# Tuning a nanobody against the CUB domain of human seizure protein 6 homolog

Target CUB domain: CGGVIRNATTGRIVSPGFPGNYSNNLTCHWLLEAPEGQRLHLHFEKVSLAEDDDRLIIRNGDNVEAPPVYDSYEVEYLPIEGLLSSGKHFFVELSTDSSGAAAGMALRYEAF

Starting nanobody: EVQLVESGGGLVQAGGSLRLSCVASGISIEDLQLAWYRQPPGNERDWVATIDDVGTYYADSVKGRFTVSRDNAKNTLYLQMNSLEPEDTATYYCWDATNDIWGQGTLVTVSS

Folding the sequences together gives this model.
């Protein structure tokens, strides 16, 4: 699951099955790319993951090596104000394992 | 104005097949995250299938029997339902997850 969203002016990304229970054994990658000259503001609409083995990581950059700005394993609370990218990209990763399920996630993006 | 209109629902015997359509107007479905949900009588909306740029994803209850697809030229999302069972009886909705827009639904009744 996932995709590359170019000219990401405004929209949402959701886990498959949101707002119901998500599928197990997913590996999702979204690359969000703002229009030229713009940055992204990413808002947490909902994040509800099964504990221990499911993980949401948001990276400030365009690939899996970019530094994370949010990691569900490391951060207990969602930032109310959301996240701002340093450039024009966020890279969003969601992984789920073979057990447990919850509502998943919904993130809203806007360019600025 | 953006609208999604489902069609193709009806009465079908168990073991039969049916193809649902969701025609979008006011927006292109290309590059959108799109999904089918269903609401059995007296119950909550359940996820059925999702299509995005990477692939297709299905609820366990329909995997192997249902196929989601899209035709960008016709701006239409499809759900091919095979081997229908009475428990598939529901109102089926298409959803543009990216813009959070729902269709009005189409009723599918599967008789034993």
């Amino acid at each position: 699951c996932g995709g590359v969203i170019r000219n990401a002016t405004t929209g949402r990304i959701v886990s498959p099955g949101f707002p119901g229970n998500y599928s197990n054994n997913l590996t999702c990658h979204w690359l969000l790319e703002a229009p030229e000259g713009q940055r992204l503001h990413l808002h947490f609409e909902k994040v509800s993951l099964a504990e221990d083995d499911d993980r949401l990581i948001i990276r400030n950059g365009d690939n899996v090596e970019a530094p994370p700005v949010y990691d569900s394993y490391e951060v207990e609370y969602l930032p109310i104000e959301g996240l701002l990218s340093s450039g024009k990209h966020f890279f969003v990763e969601l992984s789920t394992d073979s057990s447990g399920a919850a509502a998943g996630m919904a993130l809203r993006y806007e360019a600025f | 104005e953006v609208q999604l209109v489902e069609s193709g629902g009806g009465l079908v015997q168990a073991g039969g097949s049916l193809r649902l359509s969701c025609v979008a107007s006011g927006i292109s479905i290309e590059d959108l995250q799109l999904a089918w949900y269903r609401q059995p009588p007296g119950n909550e909306r359940d996820w059925v299938a999702t299509i995005d740029d990477v692939g297709t994803y299905y609820a366990d209850s329909v995997k192997g029997r249902f196929t989601v697809s899209r035709d960008n030229a016709k701006n239409t999302l499809y759900l091919q339902m095979n081997s229908l069972e009475p428990e598939d009886t529901a109102t089926y909705y298409c959803w543009d997850a990216t813009n959070d827009i729902w269709g009005q639904g189409t009723l599918v009744t599967v008789s034993s």

The site combines a target strand carrying Arg12 and Val14, the loop from Ser15 to Ser23, and the chain's start at Cys1. Initially, the binder's CDR3 lies along the strand, its CDR2 sits by target Cys1 and Pro16, and its framework meets the loop. Numbering is sequential along each chain, not by antibody convention.

All structures and binding effects here are computed rather than measured, so they may be mistaken.

## A97Y

What does tyrosine do at CDR3 position 97? Computed binding goes down sharply. Binder Ala97 only grazes target Arg12 and Val14, and the variant cannot be placed reliably. The ring may lack room in this arrangement.

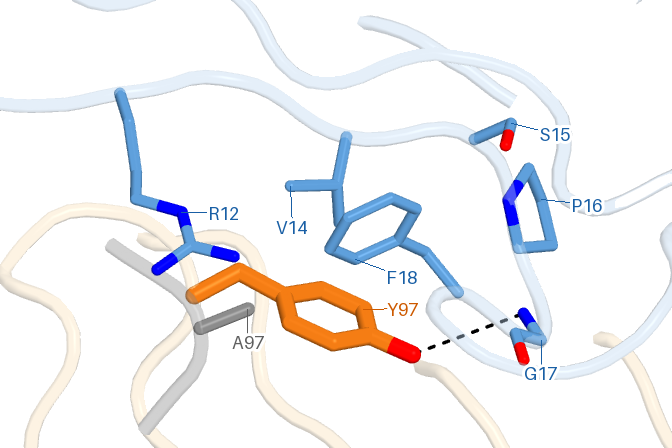
A97Y, with the old side chain gray and the new one orange, near target Arg12, Val14 and Phe18 in blue. These views use one predicted model apiece and draw its polar contacts as dashes; some don't hold up in repeat predictions, and the text doesn't count them.

## A97Y+T98N+D100L

What if two more CDR3 substitutions join that tyrosine? Predicted binding is again far below the start, with no dependable pose. Leucine cannot keep binder Asp100's salt bridge to target Arg12, but A97Y alone is already damaging, so its companions cannot be judged.

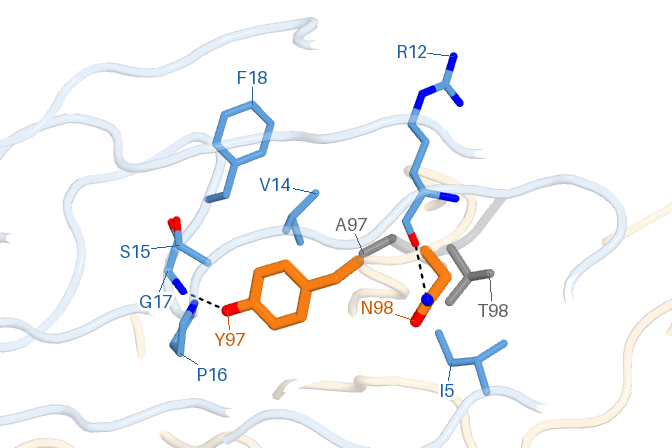
A97Y and T98N near target Arg12, Val14 and Phe18.

## D52Y+Y57E+Y58P

How does CDR2 take this reshaping? Predicted affinity is lower. Binder Tyr52 rests against target Cys1, Gly2 and Pro16 but lacks Asp52's hydrogen bond to the target backbone. Binder Glu57 keeps only target Leu26, giving up Cys1 and Pro16, and binder Pro58 makes no lasting contact. The lost bonds and packing may outweigh the gains.

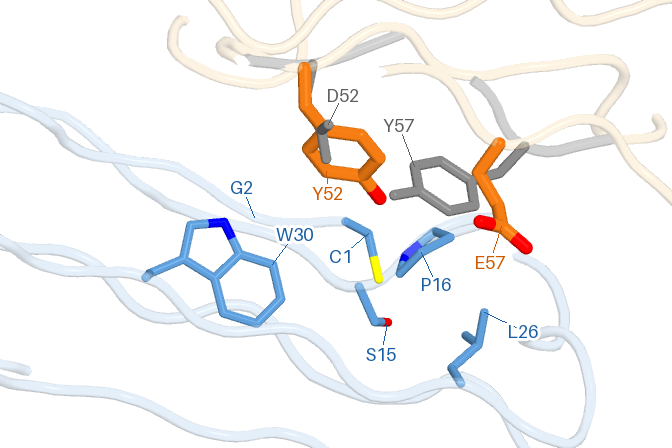
D52Y and Y57E beside target Cys1, Gly2, Pro16 and Leu26.

## Q33W+D52N+D53R

What comes of changing CDR1 and CDR2 together? The combination is predicted to diminish binding greatly. Binder Gln33 hydrogen-bonds to the backbone of target Val14, while the binder's aspartates meet target Gly2 and Gly3. Added bulk or altered charge could be responsible, but there is no trustworthy pose to tell.

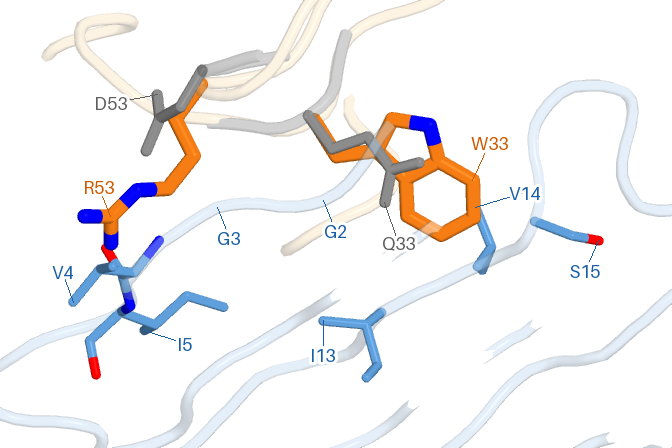
Q33W and D53R, laid onto the earlier pose, near target Gly2, Gly3 and Val14.

## Y57V+Y58W+T98D

How do substitutions at 57, 58 and 98 fare? Computed binding drops steeply, and the variant's placement is uncertain. Binder Tyr57 hydrogen-bonds to target Cys1 and leans on target Pro16 and Leu26. Valine lacks both its hydroxyl and its reach, one plausible part of the loss.

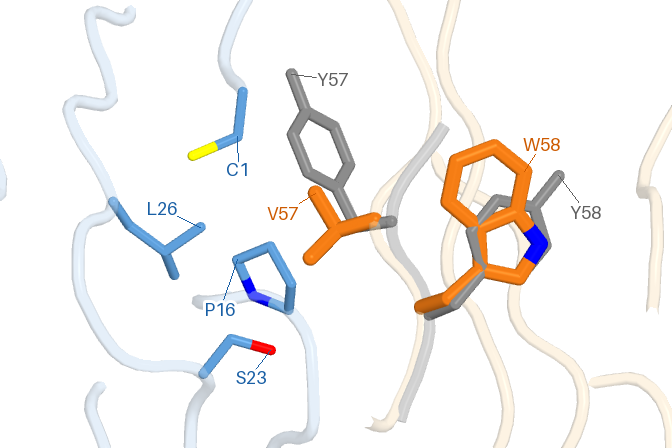
Y57V and Y58W, overlaid on the earlier pose, with target Cys1, Pro16, Ser23 and Leu26.

## Q33T+W95H+A97I

What happens when residues around target Val14 change together? Predicted binding is much reduced, leaving no reliable pose. Binder Gln33 and Trp95 both press against that valine, and their smaller replacements may cover it less well, though no substitution is isolated.

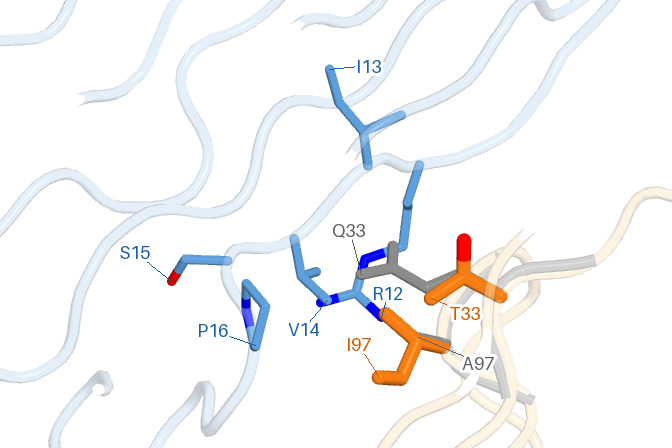
Q33T and A97I, placed on the earlier pose, near target Arg12, Val14 and Ser15.

## W95Y+A97D+T98W

And if CDR3 takes tyrosine, aspartate and tryptophan? Predicted affinity is far lower, so the start remains the running best. Binder Trp95 covers target Val14 and Phe18. Shrinking it while putting a charge near that nonpolar patch may be costly, but no clear pose confirms this.

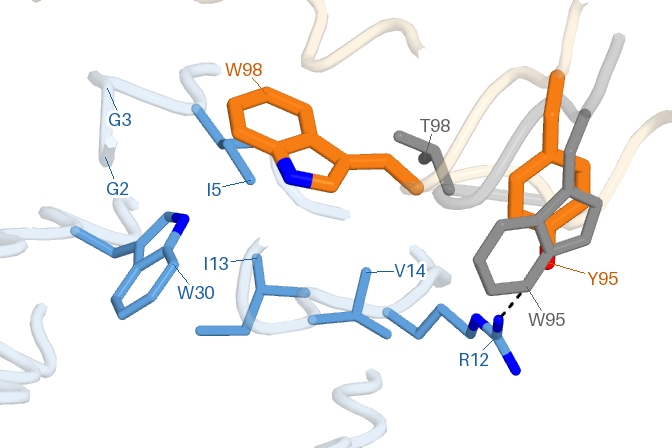
T98W and W95Y with target Arg12, Ile13 and Val14.

## Y57F+W95E+D100L

What if CDR3's negative charge moves from 100 to 95 and position 57 loses its hydroxyl? Computed binding goes up, and this variant becomes the running best.

The binder shifts. Its Glu95 takes over the salt bridge to target Arg12, while its Leu100 lies against target Arg12 and Arg108, whose long side chains offer nonpolar surface. Binder Phe57 loses the bond to target Cys1 and sits over Pro16 and Gly17. Binder Trp47 moves to target Pro19 and Gly20, and binder Gln33 switches its hydrogen bond from target Val14 to Ser15. The credit belongs to the set.

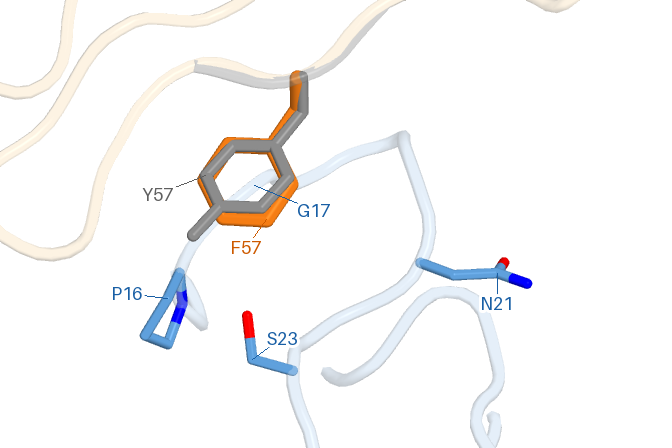
Y57F, with the old binder laid onto the new pose, near target Pro16, Gly17 and Ser23.

## E95A

What does alanine do in place of the new glutamate? It is predicted to diminish binding severely. Alanine cannot form binder Glu95's salt bridge with target Arg12, and no convincing pose remains, suggesting that this charge pair anchors the shifted interface.

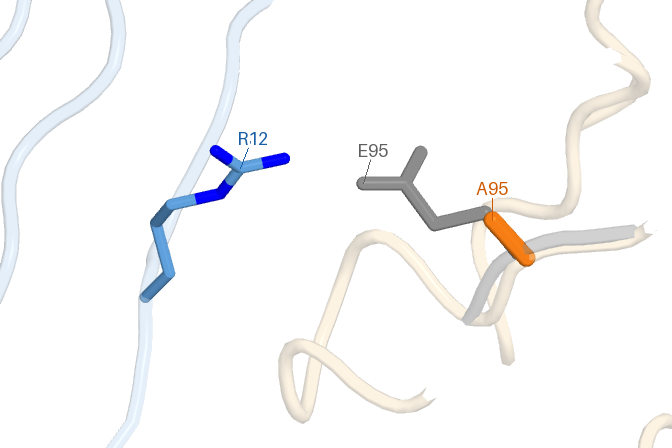
E95A, superimposed on the earlier pose, facing target Arg12.

## Q33A+F57Y+A97V

How does one substitution in each CDR play out? Predicted binding is improved, and all three carry forward. Binder Tyr57 stays on target Pro16 and Gly17, and its restored hydroxyl can now hydrogen-bond to target Ser23. Binder Val97 keeps the backbone bond to target Arg12 and adds nonpolar contact with Val14. Binder Ala33 gives up glutamine's contacts with target Val14 and Ser15.

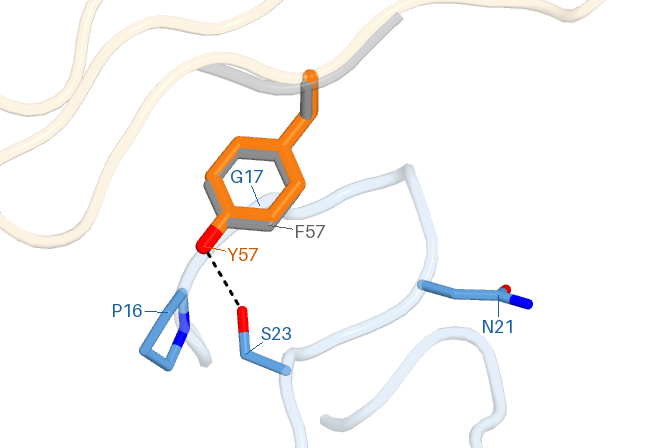
F57Y beside target Pro16, Gly17 and Ser23.

## V97Y

What does tyrosine at 97 do in this setting? Predicted binding is essentially unchanged, so valine stays. Binder Tyr97 keeps contact with target Val14 and reaches Phe18, hydrogen-bonding to its backbone. However, the bond to target Arg12 disappears, as does binder Tyr37's contact with target Pro19. Gains and losses seem to cancel.

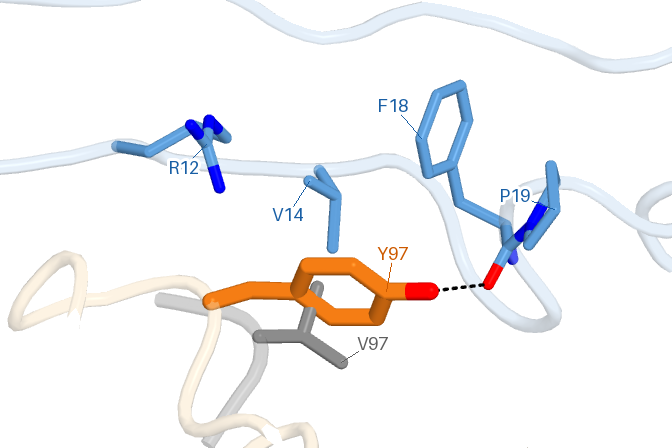
V97Y among target Arg12, Val14, Phe18 and Pro19.

## A33Q

What if glutamine returns to position 33? Computed binding goes down, and alanine is kept. Binder Gln33 regains its hydrogen bond to the backbone of target Ser15, where alanine makes no lasting contact, so the contacts do not explain the result.

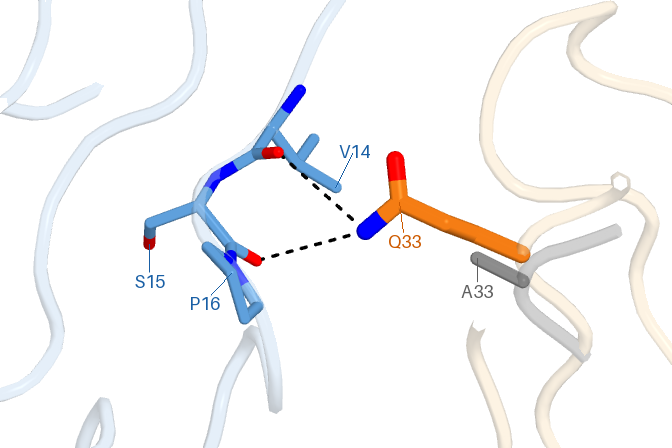
A33Q near target Val14, Ser15 and Pro16.

## T98N

How does asparagine compare with threonine at 98? Predicted affinity is higher, giving a new running best. Binder Asn98 preserves the main-chain pairing with target Arg12 and adds a hydrogen bond to that residue's backbone. Its short amide side chain probably helps secure CDR3 along the strand.

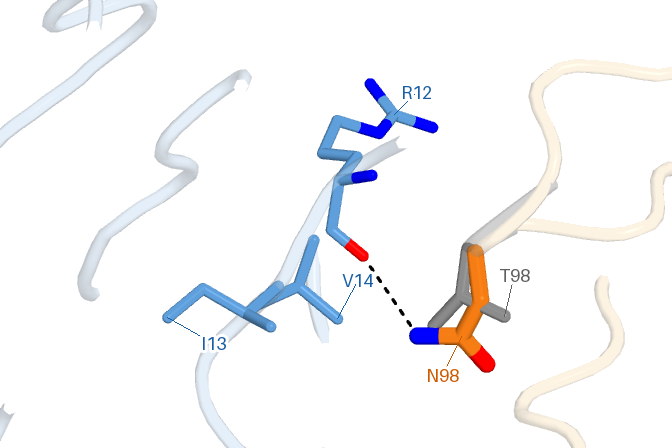
T98N alongside target Arg12, Ile13 and Val14.

## D53Y+V54L+N98Y

What do larger side chains at 53, 54 and 98 bring? Predicted binding is reduced. Binder Tyr53 loses aspartate's hydrogen bond to target Cys1, and binder Leu54 touches target Pro16 but no longer Cys1. Binder Tyr98 trades the extra bond to target Arg12 for contact with Val14. The missing polar contacts may account for the decline.

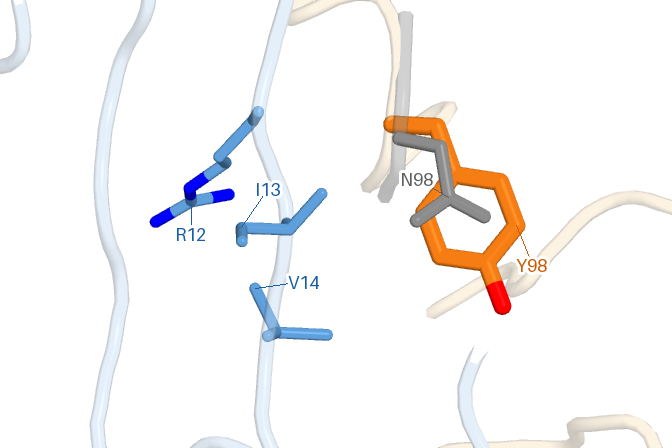
N98Y next to target Arg12, Ile13 and Val14.

## D52F+Y57L+V97W

How does a more hydrophobic face perform? Computed binding falls a long way, with no credible pose. The new side chains cannot reproduce binder Asp52's hydrogen bond to target Gly17 or binder Tyr57's to target Ser23. Tryptophan may also crowd target Val14, but these effects cannot be separated.

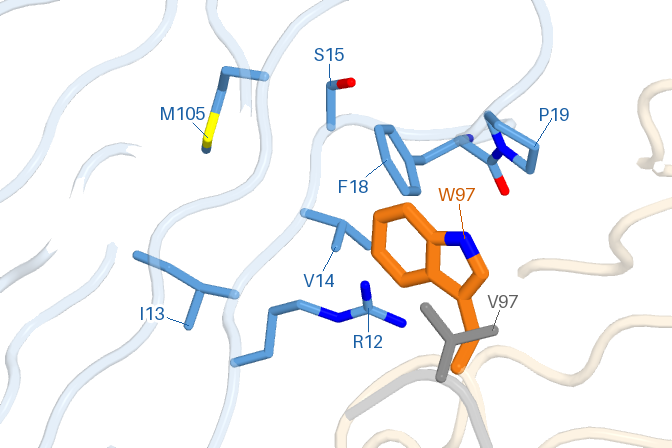
V97W, laid onto the earlier pose, near target Arg12, Val14 and Phe18.

## D52L

What about leucine alone at 52? Predicted affinity is much lower. Binder Asp52 hydrogen-bonds to the backbone of target Gly17, and the variant has no reliable placement. Leucine is roughly the same size but nonpolar, which suggests that aspartate's polar end is what matters.

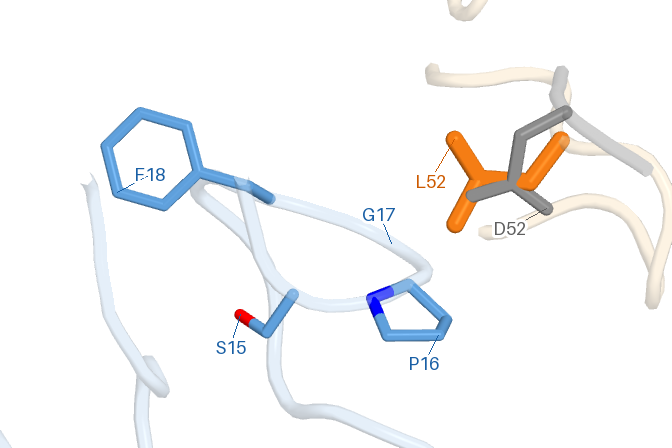
D52L, overlaid on the earlier pose, by target Pro16, Gly17 and Phe18.

## D53E+Y57I+N98S

What follows from glutamate, isoleucine and serine at these positions? Together they are predicted to diminish binding sharply. The replaced binder residues hydrogen-bond to target Cys1, Ser23 and Arg12, respectively. Altered reach and a missing hydroxyl could disrupt those bonds, though the pose is too uncertain to say.

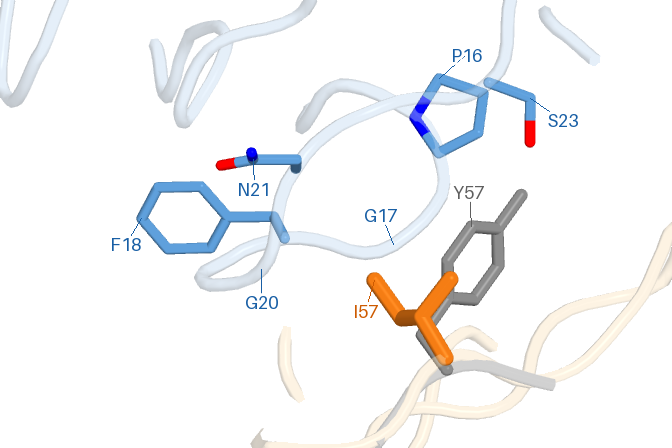
Y57I, placed on the earlier pose, near target Pro16, Gly17 and Ser23.

## N98W

How does tryptophan alone fare at 98? Computed binding goes down steeply, so asparagine stays. Binder Trp98 retains the main-chain pairing with target Arg12 but loses the extra hydrogen bond and gains no steady packing. That may explain only part of so large a drop.

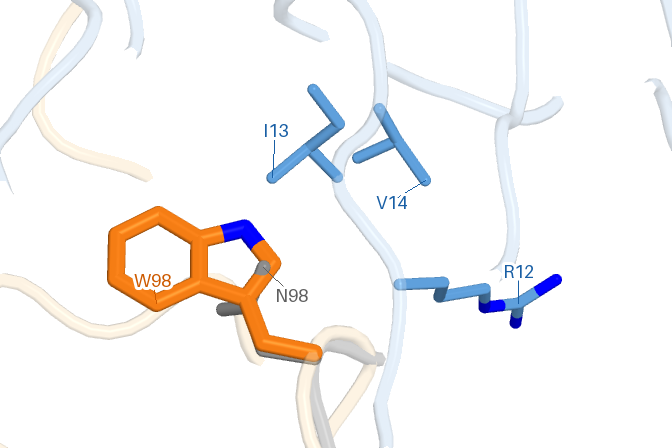
N98W beside target Arg12, Ile13 and Val14.

## V97Y with Asn98 in place

What does tyrosine at 97 do next to binder Asn98? It is predicted to boost binding and is kept. Binder Tyr97 covers target Val14 and Phe18 and hydrogen-bonds to the latter's backbone, this time retaining its own backbone bond to target Arg12. Binder Leu100 also reaches target Gly11, although binder Tyr37 again leaves target Pro19. Only T98N distinguishes this from the earlier V97Y variant, so asparagine may steady the loop as the ring settles in.

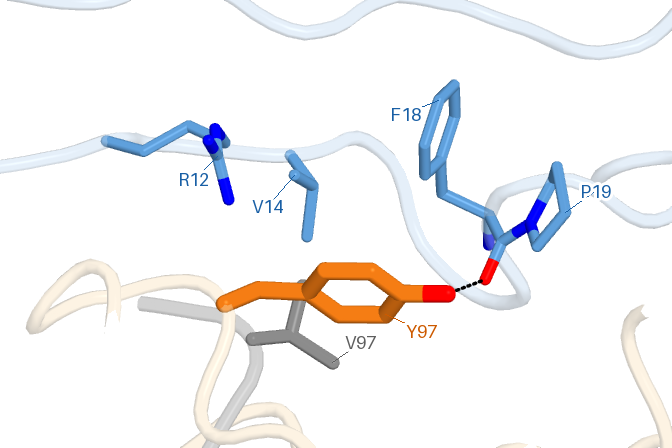
V97Y with target Arg12, Val14, Phe18 and Pro19.

## The resulting design

The overall best carries Q33A+W95E+A97Y+T98N+D100L. Its predicted binding is far better than the start's, and its interface is modelled with confidence.

Final nanobody: EVQLVESGGGLVQAGGSLRLSCVASGISIEDLALAWYRQPPGNERDWVATIDDVGTYYADSVKGRFTVSRDNAKNTLYLQMNSLEPEDTATYYCEDYNNLIWGQGTLVTVSS

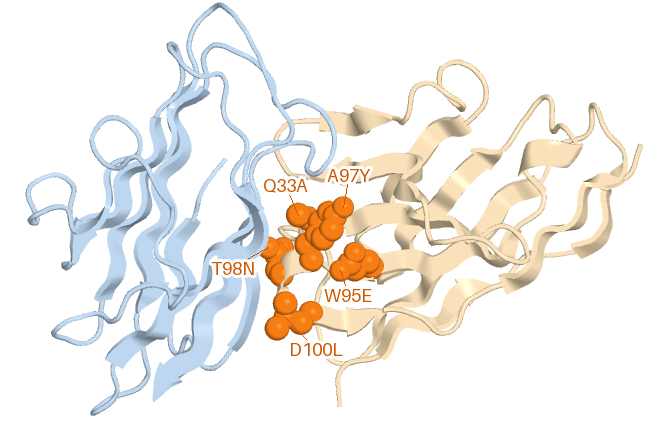
The whole final complex, with the target pale blue, the binder pale orange and side chains that differ from the start as orange spheres.

## What this target wants from a binder

The predictions favor a CDR3 built around target Arg12. Binder Glu95 supplies the opposite charge, binder Asn98 bonds to the backbone, and binder Leu100, never tested alone, provides nonpolar packing. With these in place, tyrosine at binder position 97 suits target Val14 and Phe18. Context matters, since that tyrosine is predicted to be harmful in the starting design and neutral in an intermediate one.

Along the target loop, the predictions favor keeping binder Asp52 for the backbone of target Gly17, and binder Tyr57 for a ring on target Pro16 and Gly17 and a bond to Ser23. Binder Trp47, Thr50 and Val54 add packing on this loop, while binder Asp53 holds target Cys1. At binder position 33, small alanine is preferred to glutamine despite making no steady contact.

The predictions argue against removing the binder's charge at 95, placing a nonpolar residue at 52, or putting a bulky aromatic at 98. Every variant without an aromatic ring at 57 also has lower computed binding, although each carries other substitutions too.